# Interface mutations in a minibinder against a Roseivirga four helix bundle protein

The surface that the binder covers on its target, a four helix bundle protein from Roseivirga, is assembled from three parts of the chain: the N-terminal segment, a helical stretch much later in the sequence, and a loop near the C terminus. The binder is a helical miniprotein of 65 residues. All structures and outcomes described here are predictions from computational models, and none has been checked by experiment.

Target sequence: MALINKIEDLKVWQEARVLDKLVFEFLYNNSYLKDYDLKNQVNPASGSIMDNIAEGFGRGGNKEFRQFLTVARGFCAEVRSKVIRATDRNYTTIDQSNELLEKLELVTKMINGFIKYLYNTDLKGSKYKVEEEASDYGFDLKL

Starting binder sequence: MESLYDRAARLLAELRASQPDSEAVRDLKINLDAYHAFFGGPEAESNPEARREIEQILRWIDALQ

This is the structural model for those sequences.
């Protein structure tokens, strides 16, 4: 069986996709929400999380993947800020706000875990110019 | 019933408590978190590739006990 080689099979991308659907449902497609500046800013920001994860995955290098994941994390922070603004202005119910923030927390955690893994792999490669399979503690995520 | 992921997380938490300065234990934590981001949590083991990877993590945990 081949390694994961499609973006659709990557869990962090799947969770970012769920987040994007929630942003669309609770904010962008909310006909009672008349703050069009907020709608038009949050919708592309949430899509950019998915897109940067996908682009980093497709590039195939650890350093490049880390760079795109770092950009995706920045969009997570932007979306989080906009969700809090929406909450403060009562554009969302408490349950909707909590669901958005919980998914943002999960996606951010997953992105951070991936960045740390990719960085640790690079450090071992440059640090341990010698032998062996010091990286054998983990699975081989050759992206 | 305890999934392979939950077992790995539990056993690794015990190792982190007993060996807080171990580089090998820190590396295993990084790999378990990467597994979560790549495959998911308890539900992921139905995927044969994910199952192989979490079983390898469990073998490494066992070797450090």
């Amino acid at each position: 069986m081949a390694l994961i080689n499609k973006i659709e099979d990557l869990k962090v991308w799947q969770e970012a996709r769920v987040l994007d659907k929630l942003v669309f449902e609770f904010l962008y497609n909310n006909s009672y929400l008349k703050d069009y500046d907020l709608k038009n800013q949050v919708n592309p920001a949430s899509g950019s999380i998915m897109d940067n994860i996908a682009e980093g995955f497709g590039r195939g290098g650890n350093k490049e993947f880390r760079q795109f994941l770092t950009v995706a994390r920045g969009f997570c922070a932007e979306v989080r800020s906009k969700v809090i603004r929406a909450t403060d202005r009562n554009y969302t119910t408490i349950d909707q706000s909590n669901e958005l923030l919980e998914k943002l927390e999960l996606v951010t955690k997953m992105i951070n875990g991936f960045i740390k893994y990719l960085y640790n792999t690079d450090l071992k490669g440059s640090k341990y110019k010698v032998e062996e399979e010091a990286s054998d503690y983990g699975f081989d995520l050759k992206l | 019933m305890e999934s392979l992921y939950d077992r790995a997380a539990r056993l690794l938490a015990e190792l982190r408590a007993s060996q807080p300065d171990s580089e090998a234990v820190r590396d295993l934590k990084i790999n378990l978190d990467a597994y979560h981001a790549f495959f998911g949590g308890p539900e992921a083991e139905s995927n044969p590739e994910a199952r192989r990877e979490i079983e390898q993590i469990l073998r490494w945990i066992d070797a450090l006990q």

Each trial mutates the binder and is compared with the running best on which it is built. At first this is the starting design, which has no reliably modelled position on the target.

Trial 1. Mutating G to M at position 40 lowers predicted affinity. The residue lies in the loop after binder helix 2. Neither version of the binder can be placed on the target with confidence, so no contacts are available to explain the difference. The starting design remains the running best.

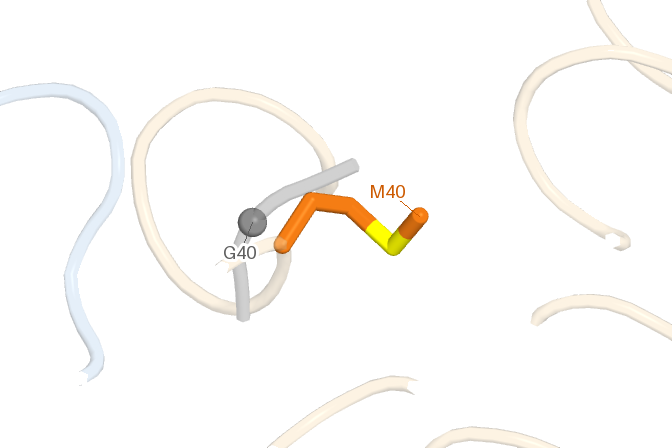
G to M at position 40, with the old binder laid onto the new pose, the old side chain gray and the new one orange; target residues, blue in close-ups, are too distant to be drawn here. Throughout, dashed lines are the polar contacts of just the one model drawn; the text counts only contacts that most of the models share.

Trial 2. Mutating A to G at position 34 is predicted to stabilize the complex greatly. The binder now takes up a defined position, with G34, in helix 2, lying lightly against target G113, F114, Y117 and F139. Glycine usually costs a helix some stability, and it makes little contact here. The likely benefit is room: removing the methyl group may let the helix settle close to the target's aromatic side chains. This variant becomes the running best.

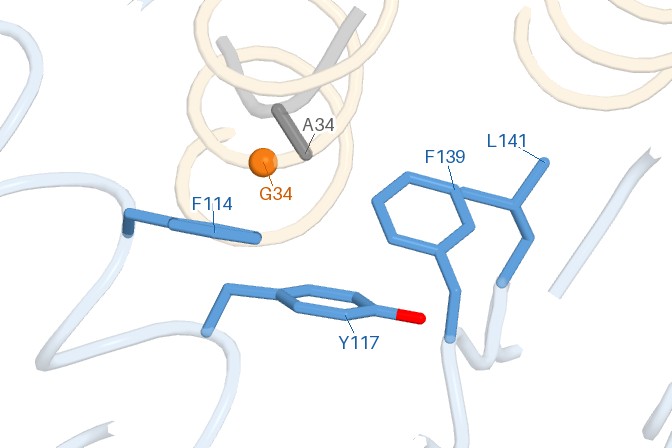
A to G at position 34, shown with target F114, Y117, F139 and L141.

Trial 3. With F to H at position 39, computed binding goes down sharply. Binder F39, at the end of helix 2, rests against target I4, whereas histidine only grazes target K11. Binder E49 also loses its contact with target L3. The smaller, more polar ring is probably a poor partner for the aliphatic residues near the target's N terminus, and F39 is retained.

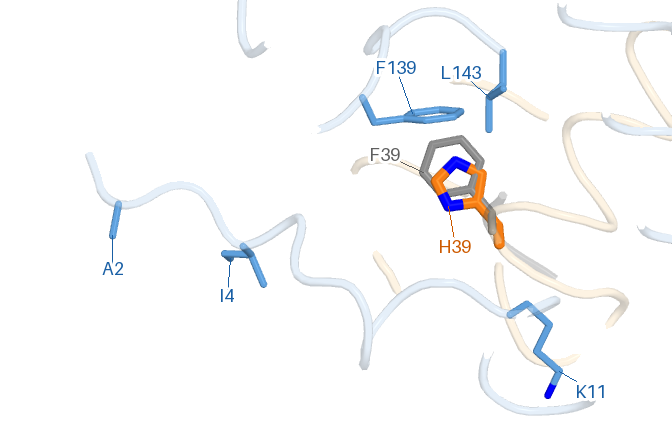
F to H at position 39, shown with target A2, I4, K11, F139 and L143.

Trial 4. Predicted affinity is lower for I to V at position 30. Both side chains sit in helix 2 against target K116, Y117 and N120, so a change of partners does not account for the result. Valine is one carbon smaller and may simply fill the same space less completely. The running best keeps isoleucine.

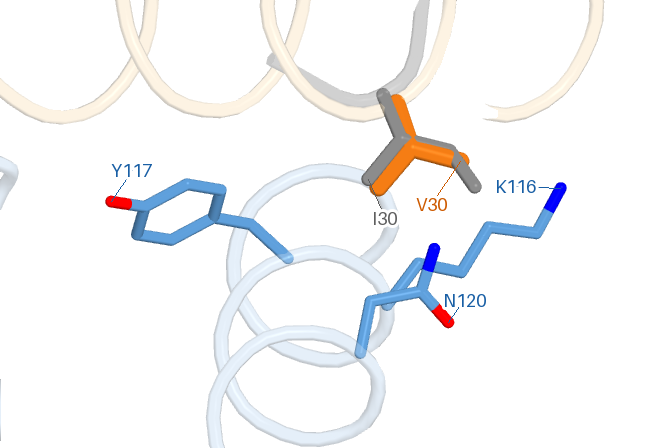
I to V at position 30, beside target K116, Y117 and N120.

Trial 5. Changing G to Q at position 40 is predicted to destabilize the complex severely. The loop glycine makes only a glancing contact with target K11, yet with glutamine the binder no longer has a dependable placement. Since methionine is also unfavorable here, the loop may need a backbone conformation that glycine adopts easily, or may lack space for a long side chain. G40 stays.

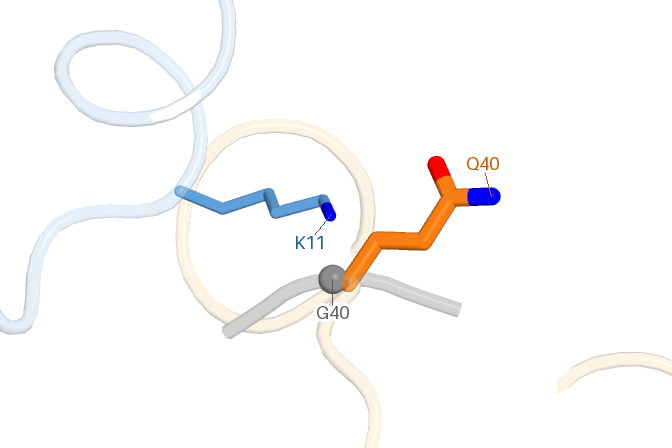
G to Q at position 40, beside target K11.

Trial 6. Two mutations, G to F at position 34 and Q to L at position 56, together bring computed binding down. F34 makes fuller contact with target F114 and Y117 than glycine does, but binder F38 comes away from target F139. Position 56, in helix 4, has no consistent target contact before or after. The new ring may gain its packing at a neighbor's expense, although the effects of the two mutations cannot be separated. Neither is kept.

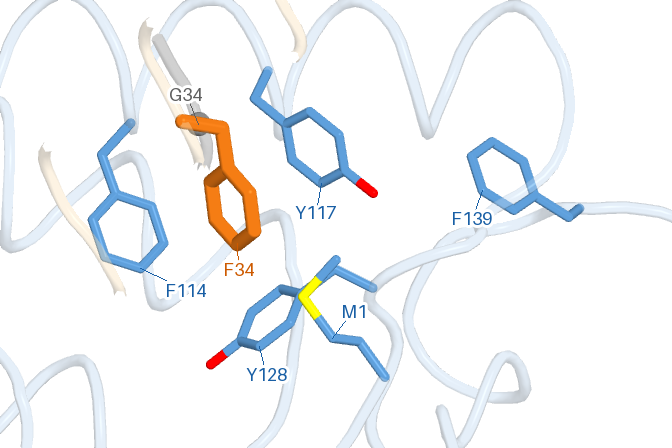
G to F at position 34, shown with target M1, F114, Y117, Y128 and F139.

Trial 7. Mutating D to L at position 27 gives a lower predicted affinity. Binder D27, in helix 2, forms a salt bridge with target K124. Leucine cannot pair with that charge and merely brushes target N120, and the contact between binder F38 and target F139 also disappears. This edge of the site appears to favor a complementary charge over added hydrophobic surface, and the aspartate remains.

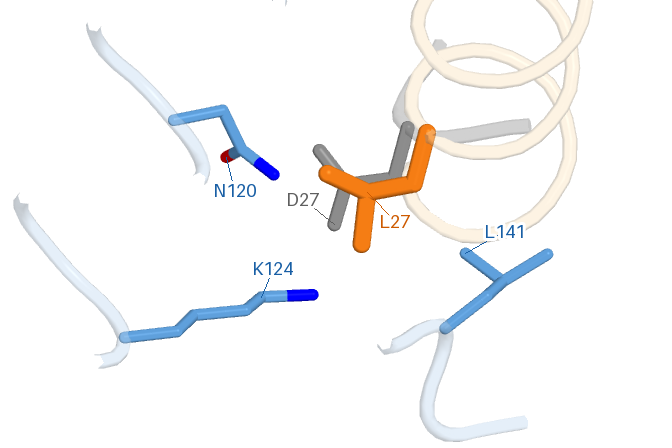
D to L at position 27, shown with target N120, K124 and L141.

Trial 8. Two mutations, E to D at position 49 and Q to K at position 56, together send computed binding up. Both are in helix 4. D49 keeps the glutamate's contact with target L3, while K56 comes just within reach of target S135, D136 and G138, where glutamine has no lasting contact. Lysine may be weakly attracted to D136, and the shorter acid may fit better beside L3, but neither mutation is tested alone. Both enter the running best.

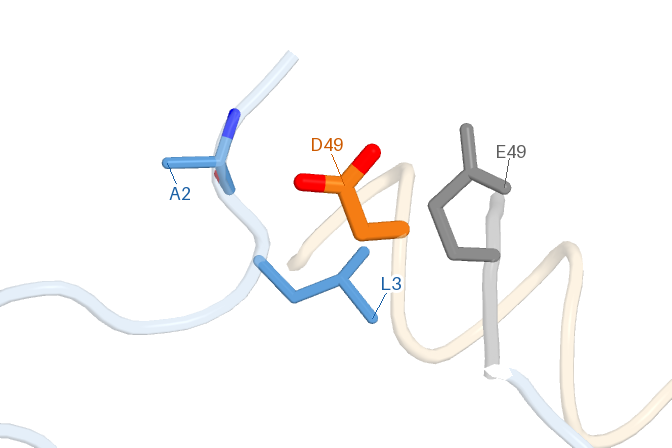
E to D at position 49, beside target A2 and L3.

Trial 9. Predicted affinity is much lower with F to Q at position 39. In the running best, F39 packs against target I4 and F139, linking the two ends of the target chain. Glutamine only skims target M1, A2, I4 and K11, and a new contact between binder E53 and target M1 does not compensate. Taken with the histidine variant, this suggests that the position needs a large nonpolar side chain. The mutation is dropped.

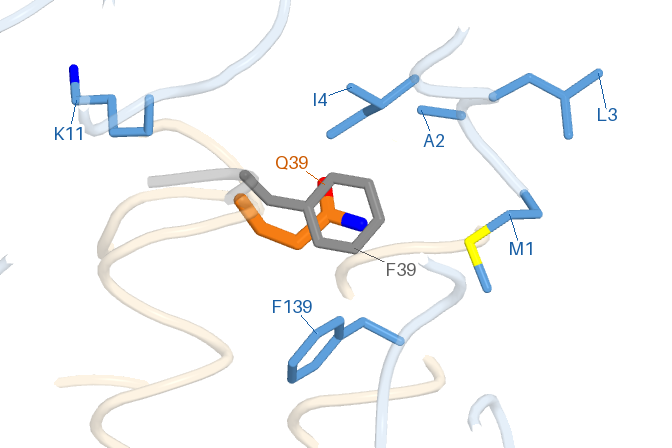
F to Q at position 39, shown with target M1, A2, L3, I4, K11 and F139.

Trial 10. Changing H to D at position 36 makes computed binding go down steeply. The histidine, in helix 2, lies against target M110, whereas aspartate has only marginal contact with M110 and target K11. A ring offers methionine a broad face, and a short, strongly hydrated carboxylate is probably a poor substitute. H36 is retained.

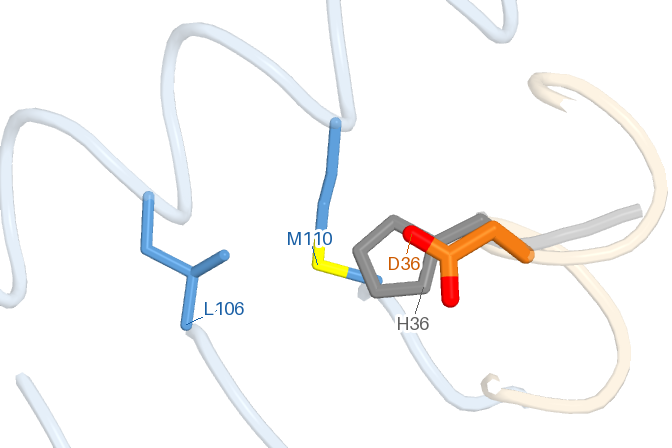
H to D at position 36, beside target L106 and M110.

Trial 11. Mutating F to I at position 38 is predicted to stabilize the complex. This helix 2 residue keeps its packing against target I4, L10 and F114 and its backbone hydrogen bond to the backbone of target K11. It exchanges target L141 for F139, and binder E53 gains a contact with target L3. The more compact, branched side chain may fit this hydrophobic cluster better and let helix 4 seat more closely. I38 is carried forward.

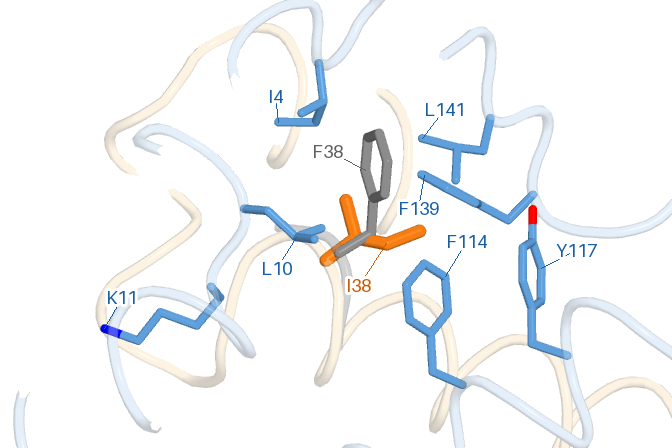
F to I at position 38, among target I4, L10, K11, F114, Y117, F139 and L141.

Trial 12. Combining H to F at position 36 with A to Y at position 37 lowers predicted affinity greatly. In the running best, H36 contacts target M110, while A37, also in helix 2, nestles against target M110 and F114 and forms a main-chain hydrogen bond with target V12. The variant cannot be positioned reliably. Tyrosine is plausibly too large for the alanine's space, though F36 may contribute. Both mutations are discarded.

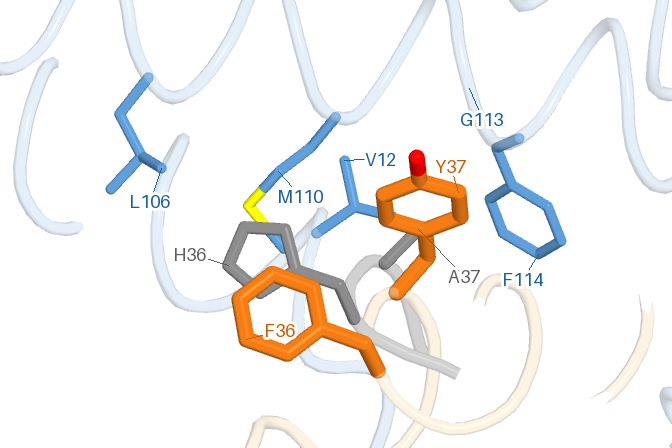
A to Y at position 37 and H to F at position 36, shown with target V12, L106, M110, G113 and F114.

Trial 13. A single mutation, A to R at position 37, is predicted to destabilize the complex strongly. The alanine's contacts with target V12, M110 and F114 give way to an uncertain binding arrangement, so a change at this position alone is enough to unsettle the model. Where the two backbones approach closely enough to hydrogen bond, there is probably no room for a long, charged side chain. A37 stays.

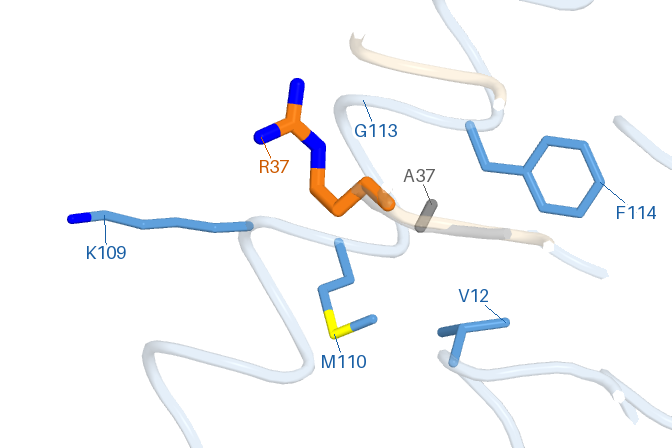
A to R at position 37, shown with target V12, K109, M110, G113 and F114.

Trial 14. When D to Y at position 27 is paired with G to D at position 34, computed binding goes far down. Beforehand, D27 pairs with target K124 and G34 just reaches target G113 and Y117; afterwards, the binder has no well-defined placement. Removing the acid from the salt bridge and pushing a charge toward an aromatic surface could each be costly, and the trial does not distinguish them. The running best is unchanged.

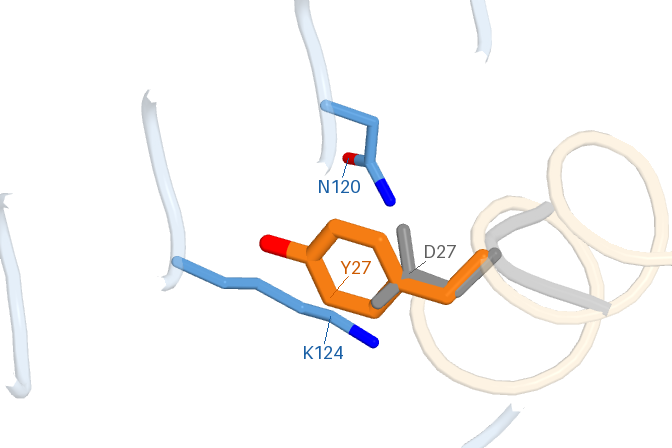
D to Y at position 27, with the variant laid onto the earlier design's pose, beside target N120 and K124.

Trial 15. For D to H at position 33, predicted affinity is lower. In helix 2, histidine presses against target G113, which aspartate scarcely contacts. However, the binder shifts on the target, and its I38, F39 and E53 all lose contact with target F139. The bulkier residue seems to gain a local contact by displacing more useful packing elsewhere, and D33 is kept.

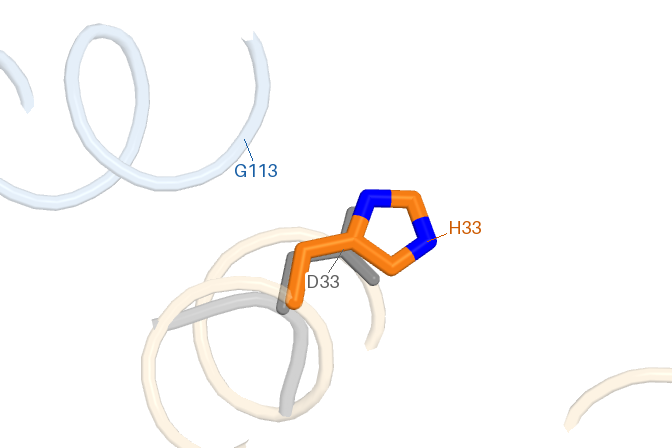
D to H at position 33, beside target G113.

Trial 16. Together, A to L at position 37 and E to R at position 43 are predicted to destabilize the complex severely. In the running best, A37 fits against target M110 and F114, and E43, in helix 3, forms a salt bridge with target K11. The variant's placement is uncertain. Leucine may crowd the alanine's site, as proposed for tyrosine and arginine, while R43 may repel K11. Their separate effects are unknown, and neither is carried forward.

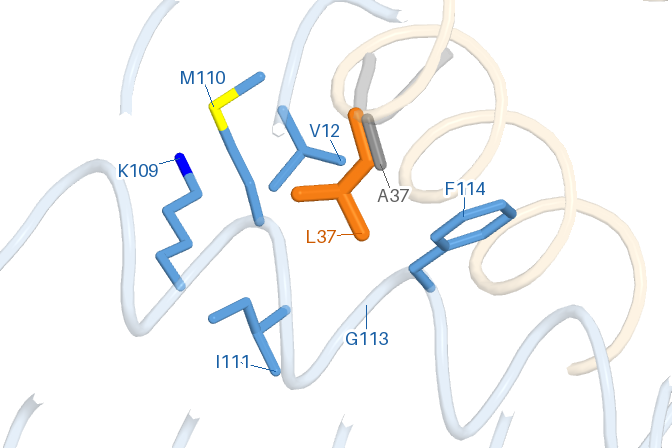
A to L at position 37, with the variant laid onto the earlier design's pose, among target V12, K109, M110, I111, G113 and F114.

Trial 17. Computed binding goes down with E to Y at position 53. The glutamate, in helix 4, lies against target L3 and F139, presumably through the nonpolar part of its side chain. Tyrosine finds no persistent partner, binder F39 loses target F139, and binder W60 loses target Y137. A rigid ring may be unable to occupy the space that the flexible glutamate uses. E53 is retained.

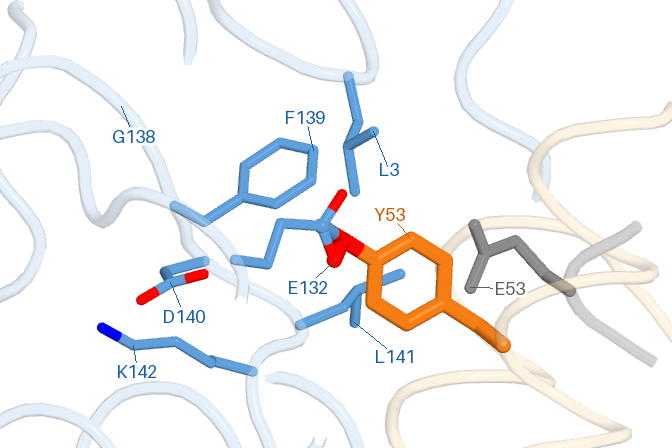
E to Y at position 53, shown with target L3, E132, G138, F139, D140, L141 and K142.

The best design overall is the variant from trial 11, whose predicted affinity is far higher than that of the start and whose interface is modelled with confidence. It carries A to G at position 34, F to I at position 38, E to D at position 49 and Q to K at position 56.

Final binder sequence: MESLYDRAARLLAELRASQPDSEAVRDLKINLDGYHAIFGGPEAESNPDARREIEKILRWIDALQ

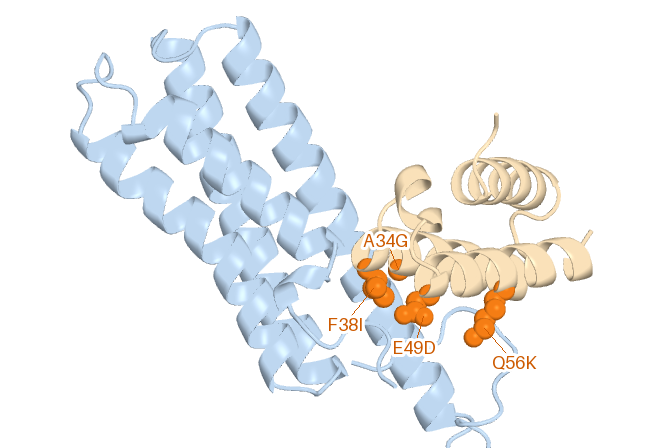
The whole final complex, with the target pale blue, the binder pale orange and the side chains that differ from the start as orange spheres.

Against this target, the predictions favor a binder whose helix 2 approaches closely, with small residues at the center of the interface. Glycine is preferred at position 34, facing target G113 and Y117, and alanine at position 37, against target M110 and F114. Binder positions 37 and 38 also form backbone hydrogen bonds with target V12 and K11, respectively. Larger side chains do the surrounding packing: isoleucine at 38 against target I4, L10, F114 and F139, phenylalanine at 39 against target L3 and F139, histidine at 36 against target M110, and isoleucine at 30, alongside N31, against target Y117.

At the edges, the models favor acids at binder positions 27 and 43, paired with target K124 and K11, although the evidence for 43 comes only from its contact and a double mutation. They also favor glycine in the loop at 40. Helix 4 covers target L3, F139 and Y137 through D49, E53 and W60, with D49 and K56 supported only as a pair. The predictions argue against bulk at binder positions 33, 34, 37 and 40, polar replacements at 39, aspartate at 36, a smaller side chain at 30 and tyrosine at 53, and against new local contacts that come at the cost of packing around target F139.